# Editing a nanobody against a bacterial DUF6883 domain

The site on this bacterial DUF6883 domain-containing protein poses a mixed chemical problem. Acidic side chains and stretches of loop backbone lie beside helices bearing aromatic and aliphatic groups. A binder has to cover the nonpolar surface while finding partners for any polar groups it takes away from water.

Nothing here was measured: both the structures and the effects on binding are computer predictions.

Target sequence: MPNASEAEVPEAKIVRYLLNPNHRSGKSKAQFFLRHGFRSEEWAKLATALLQHASENEVTRREPTPLGERFVIDGLIALADGSTAMLRVVWFIETGETIARLATAYPVRSKRTTQ

Starting nanobody (VHH): EVQLQASGGGLVQAGGSLRLSCAASGSTSGIWTMAWYRQSPGKERELVAKSFLASTSYADSVKGRFTISNDAAKNTVDLQMNSLKPEDTAVYYCNAQVADKTVRLSDPIEVWGQGTQVTVSS

Residues are numbered sequentially along each chain, not by an antibody scheme. Every edit is in the nanobody. Each mutant is built from and compared with the incumbent, the best design up to that point.

## Mutant 1

The edits are F52→Y in CDR2 and D100→P and V103→S in CDR3. F52 rests on target T48, A49 and Q52, while D100 only grazes target E11 and W43. V103 pairs backbones with target V9 and sits against W43, A44, A47 and L51.

Predicted affinity rises, and this mutant becomes the incumbent. Y52 hydrogen-bonds to the target backbone at K45 and A49 and leans on K45. S103 keeps the V9 pairing and the W43 contact, and binder S29 gains a hydrogen bond to W43. P100 may stiffen the loop and removes an acid near target E11, but the edits cannot be credited separately here.

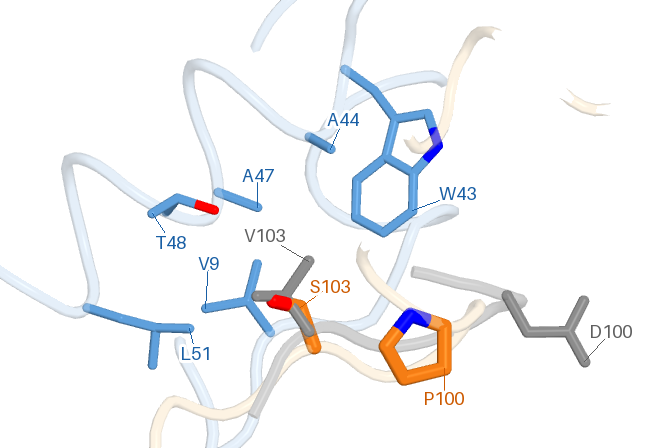
V103→S and D100→P near target V9, W43, A47 and L51, with old side chains gray, new ones orange and target residues blue. Here and below, any dashes link polar atoms that lie close in one sampled model; only those that persist from model to model count as bonds in the text.

## Mutant 2

Y52→S shortens the residue that bonds to the backbone of target K45 and A49.

Predicted affinity falls sharply, and the edit is dropped. No reliable complex is modelled. Serine keeps a hydroxyl, but probably cannot reach the helix or cover its surface without the ring.

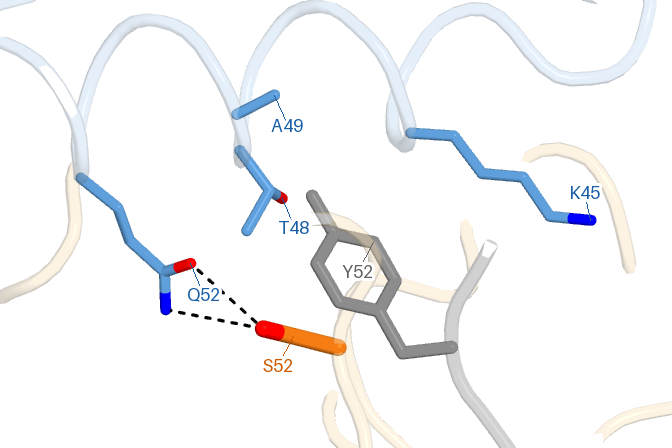
Y52→S beside target K45, T48, A49 and Q52.

## Mutant 3

This mutant combines W32→L in CDR1 with A99→G and S106→D in CDR3. W32 lies across target A44, K45 and T48, and A99 touches target W43. S106 pairs backbones with target S5 and hydrogen-bonds to the S5 backbone and to E6.

It is a far poorer predicted binder and is set aside. The binding mode becomes uncertain. Lost nonpolar bulk and a new acid beside target E6 are both plausible causes.

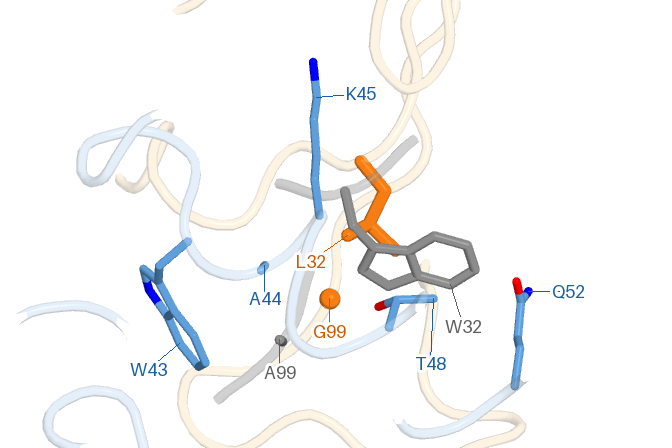
W32→L and A99→G near target W43, A44, K45 and T48.

## Mutant 4

S106→G removes the side chain from the residue holding target S5 and E6.

The mutant is expected to be a much weaker binder, so serine stays. G106 makes no lasting target contact, and renewed packing of binder R104 on target E8 does not compensate. Glycine could still pair through its backbone, so the serine side chain probably helps hold that pairing in place.

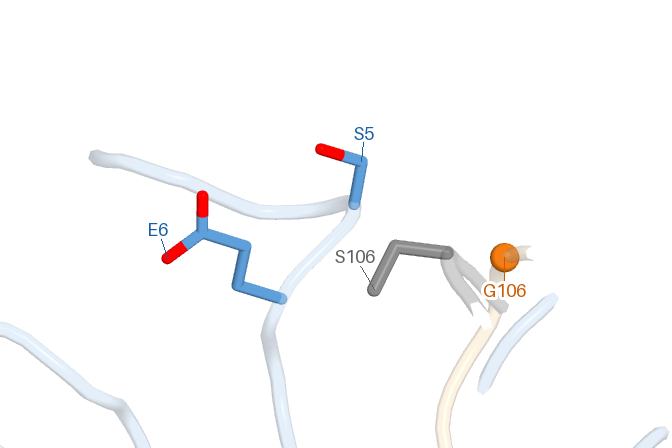
S106→G beside target S5 and E6.

## Mutant 5

S29→T in CDR1 accompanies S106→F. S29 touches target E41, hydrogen-bonds to W43 and pairs backbones with A44. S106 is bonded to target S5 and E6.

Predicted affinity is much lower, and neither edit is kept. The nanobody has no dependable placement. Phenylalanine lacks the hydroxyl and may crowd a polar spot, though threonine's extra methyl could also interfere.

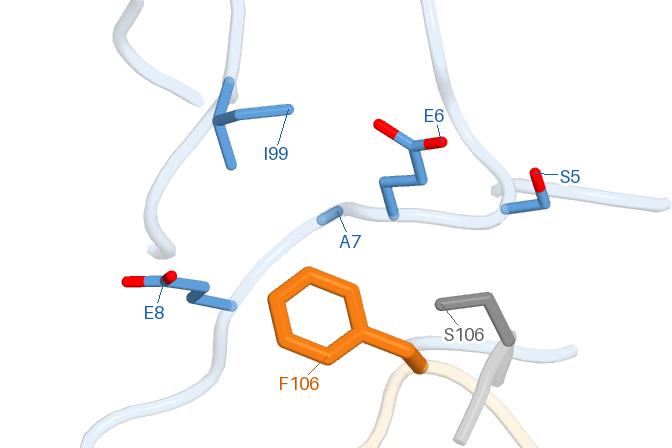
S106→F near target S5, E6, A7 and E8.

## Mutant 6

G30→Q adds a side chain in CDR1, where glycine only brushes target W43 and A44.

This is a better predicted binder and the new incumbent. Q30 lies against target W43, while binder A99 and S103 lose their packing on it. Glutamine may cover the indole more effectively than those short side chains do.

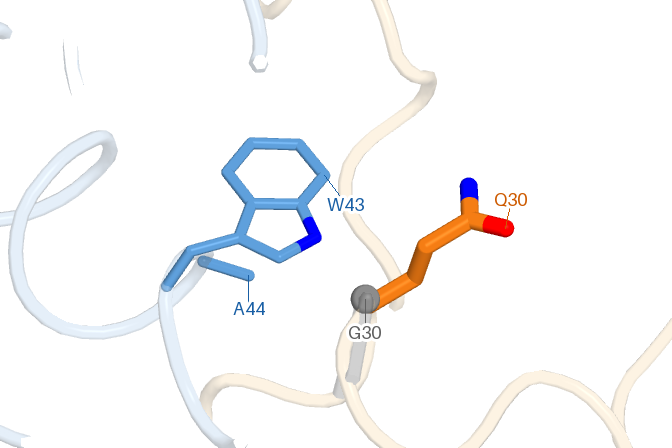
G30→Q beside target W43 and A44.

## Mutant 7

K101→R and I109→R both lie in CDR3. K101 pairs backbones with target E11, and I109 has no persistent target contact.

Predicted affinity is higher, and both edits carry forward. R101 keeps the pairing and adds a salt bridge to E11, which its broad guanidinium group suits. R109 stays off the interface. The bridge is the likeliest explanation, although added positive charge at 109 could also help against an acidic site.

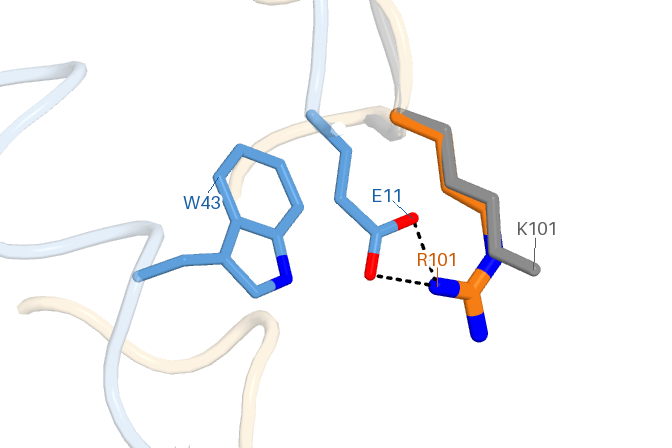
K101→R near target E11 and W43.

## Mutant 8

The edits are L53→Y in CDR2 and R104→S in CDR3. L53 nestles against target F38, K45 and A80. R104 lies along target E8 and forms a salt bridge with it.

Predicted affinity falls steeply, leaving the incumbent in place. No trustworthy pose emerges. Serine cannot supply the bridge, and tyrosine may be too large for leucine's niche.

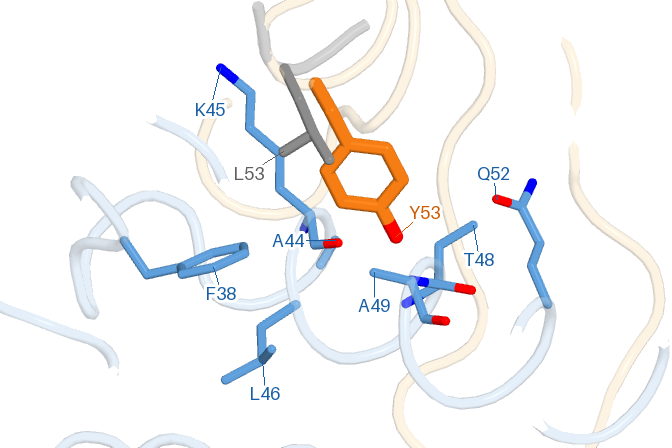
L53→Y laid onto the incumbent's pose, near target F38, K45 and A49.

## Mutant 9

Y52→F removes the hydroxyl from the residue bonded to the backbone of target K45 and A49. S106→D places an acid at the contact with target S5 and E6.

The result is a much poorer predicted binder, and it is discarded. F52 rests on target T48 and A49 without hydrogen bonds. D106 still pairs with S5 but brings its negative charge close to E6. Binder R104 loses its E8 bridge and L105 its backbone bond to target S5, suggesting that repulsion unsettles this stretch of CDR3.

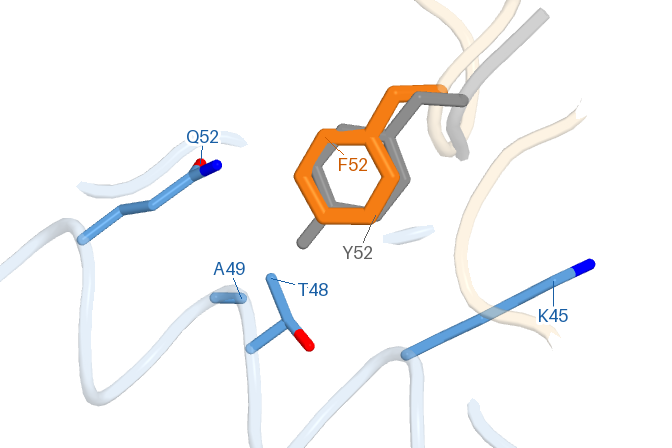
Y52→F beside target K45, T48, A49 and Q52.

## Mutant 10

Q30→L, S103→K and S106→T are made together. Q30 covers target W43, S103 pairs with target V9, and S106 bonds to target S5 and E6.

Predicted affinity is far lower, and all are dropped. The prediction settles on no clear arrangement. Lysine may be too long and charged for the space near target A47 and L51, but the other edits are not cleared.

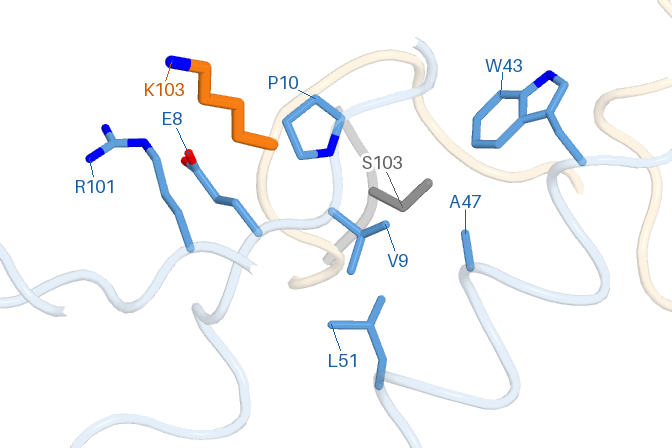
S103→K laid onto the incumbent's pose, near target V9, W43, A47 and L51.

## Mutant 11

S103→V restores the starting residue where serine pairs backbones with target V9.

The mutant is expected to be a weaker binder, so S103 remains. Valine keeps the pairing and touches target W43, A47 and L51. However, binder Q30 leaves W43, and binder Y52 trades its packing on target K45 for contact and a hydrogen bond with Q52. The extra bulk seems to shift the neighbouring loops, costing more than the added packing returns.

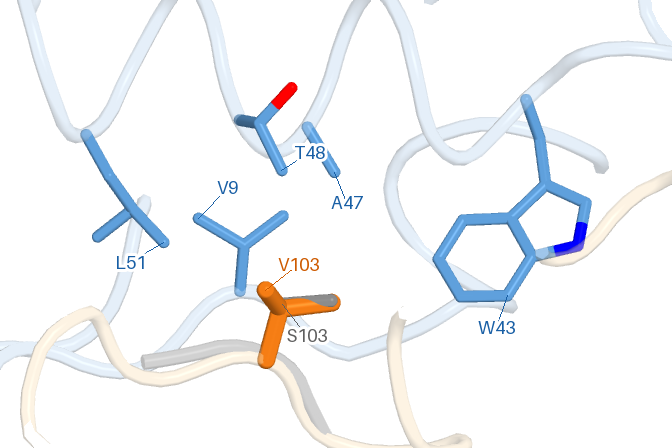
S103→V near target V9, W43, A47 and L51.

## Mutant 12

P100→F is paired with R101→D. P100 only skims target W43, while R101 holds target E11 by backbone pairing and a salt bridge.

Predicted affinity drops a long way, and the incumbent stands. The complex cannot be modelled with confidence. Aspartate would turn attraction to E11 into repulsion, and replacing proline may also loosen the loop.

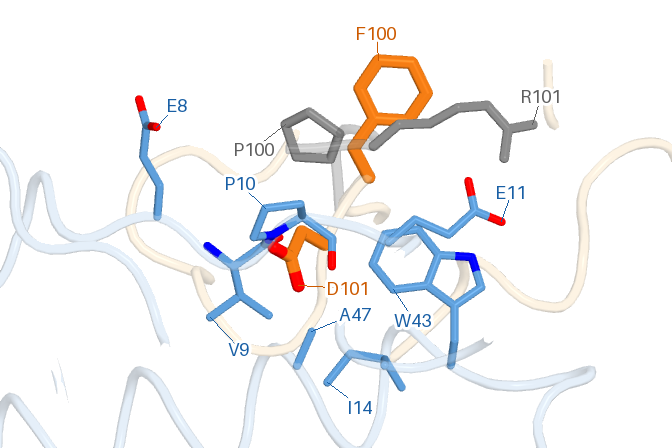
R101→D and P100→F laid onto the incumbent's pose, near target P10, E11 and W43.

## Mutant 13

Y52→F and S103→V return both positions to their starting residues. Y52 bonds to the backbone of target K45 and A49, and S103 to that of target V9.

This is a far poorer predicted binder and is not kept. No convincing pose is found. S103→V alone costs less, which points to the Y52 hydroxyl as important in this background. The starting design binds in the model with both residues, so context evidently matters.

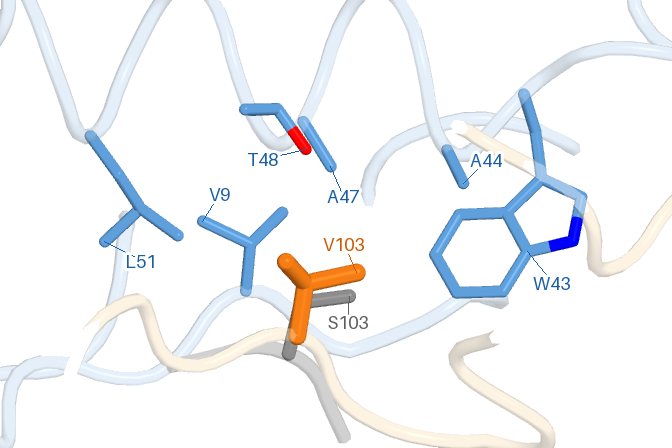
S103→V among target V9, W43, A44, A47 and L51.

## Mutant 14

The edits are Y52→R, A99→P and L105→F. Y52 bonds to the target helix, and A99 lightly touches target W43, A44 and T48. L105 pairs backbones with target S5 and sits on L51 and Q52.

Much weaker binding is expected, and the mutant is set aside. Its position on the target is unresolved. Arginine near target K45, a proline-constrained backbone or a larger ring at 105 could each be responsible.

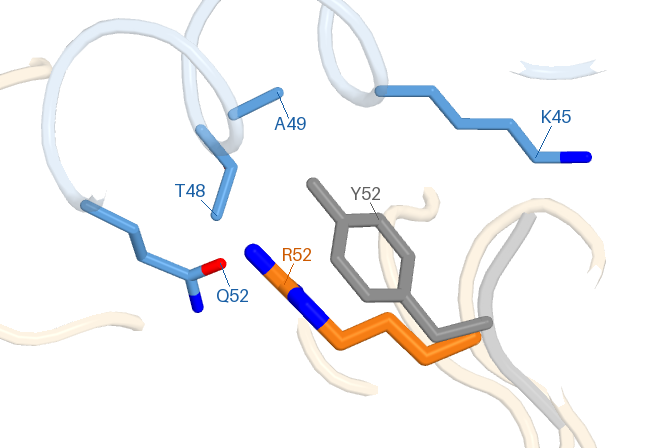
Y52→R laid onto the incumbent's pose, near target K45, T48, A49 and Q52.

## Mutant 15

Q30→G removes the side chain lying on target W43.

Predicted affinity falls, and glutamine is retained. G30 only grazes W43 and A44. Binder A99 and S103 return to W43, and Y52 picks up target T48, but these contacts apparently do not replace the glutamine. This agrees with mutant 6.

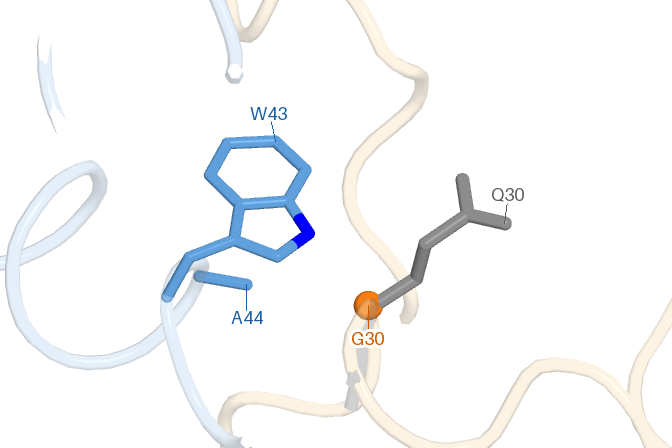
Q30→G beside target W43 and A44.

## Mutant 16

P100→R, R104→N and L105→Q all alter CDR3. P100 is at the edge of target W43, R104 bridges to target E8, and L105 pairs with target S5 while covering L51 and Q52.

Predicted affinity is much lower, so none carries forward. No reliable docking results. Asparagine gives up the charge facing E8 and glutamine puts a polar group on L51, either of which could contribute.

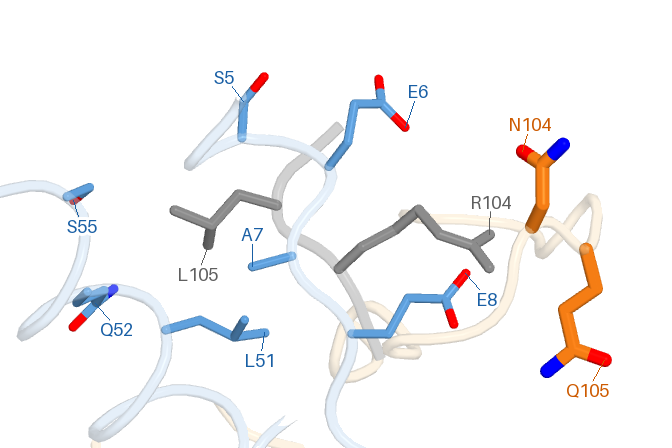
L105→Q and R104→N laid onto the incumbent's pose, near target S5, E8, L51 and Q52.

## Mutant 17

S29→L comes with Y52→D. S29 touches target E41 and bonds to W43 and A44, while Y52 bonds to the backbone of target K45 and A49.

The mutant is expected to be a far weaker binder and is dropped. Its binding mode is uncertain. Leucine has no hydroxyl, and a short, charged aspartate is unlikely to reproduce tyrosine's reach or donate to backbone carbonyls.

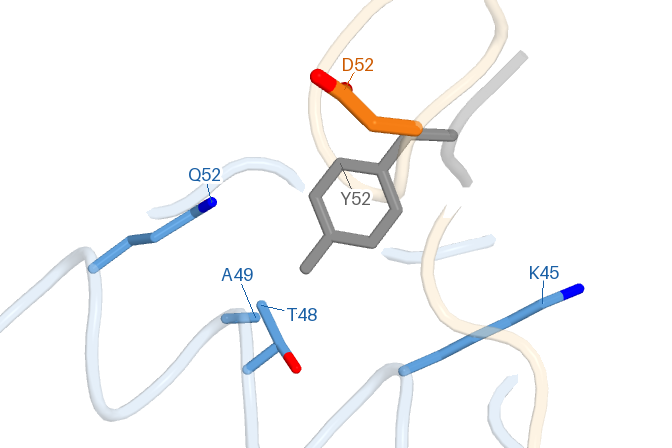
Y52→D laid onto the incumbent's pose, near target K45, T48, A49 and Q52.

## What the target wants

The best design is mutant 7, carrying G30→Q, F52→Y, D100→P, K101→R, V103→S and I109→R. Its predicted affinity is much higher than that of the starting nanobody, and its interface is modelled with confidence.

Final sequence: EVQLQASGGGLVQAGGSLRLSCAASGSTSQIWTMAWYRQSPGKERELVAKSYLASTSYADSVKGRFTISNDAAKNTVDLQMNSLKPEDTAVYYCNAQVAPRTSRLSDPREVWGQGTQVTVSS

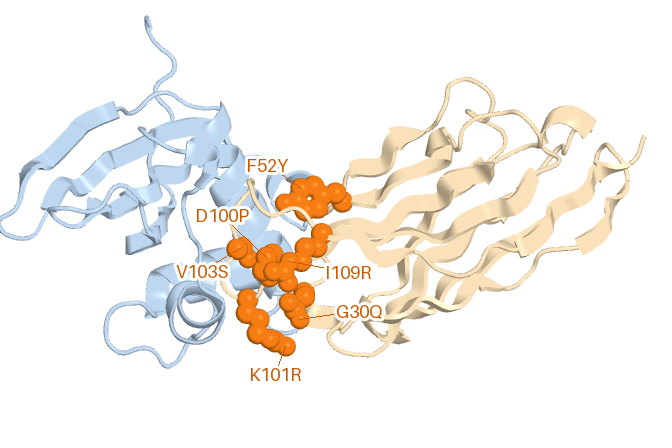
The final complex, with the target pale blue, the nanobody pale orange and side chains that differ from the start as orange spheres.

The predictions favor a CDR3 that pairs its backbone with the target, joining binder 101 to E11, 103 to V9, and 105 and 106 to S5. Arginines at 101 and 104 complement target E11 and E8. Serine at 106 bonds to target S5 and E6, and serine is preferred to valine at 103 despite touching less.

Around the target helix, the predictions favor tyrosine at binder 52, with both ring and hydroxyl, and glutamine over glycine at 30 to cover target W43. Binder S29 adds hydrogen bonds, while W32, L53 and L105 supply nonpolar packing. Those four, like R104, are changed only alongside other edits, so their individual importance is less certain, as is the benefit of P100 and R109.

The predictions argue against shrinking Y52, stripping the hydroxyl from 52 or 106, adding bulk at 103, and placing acids opposite the target's glutamates.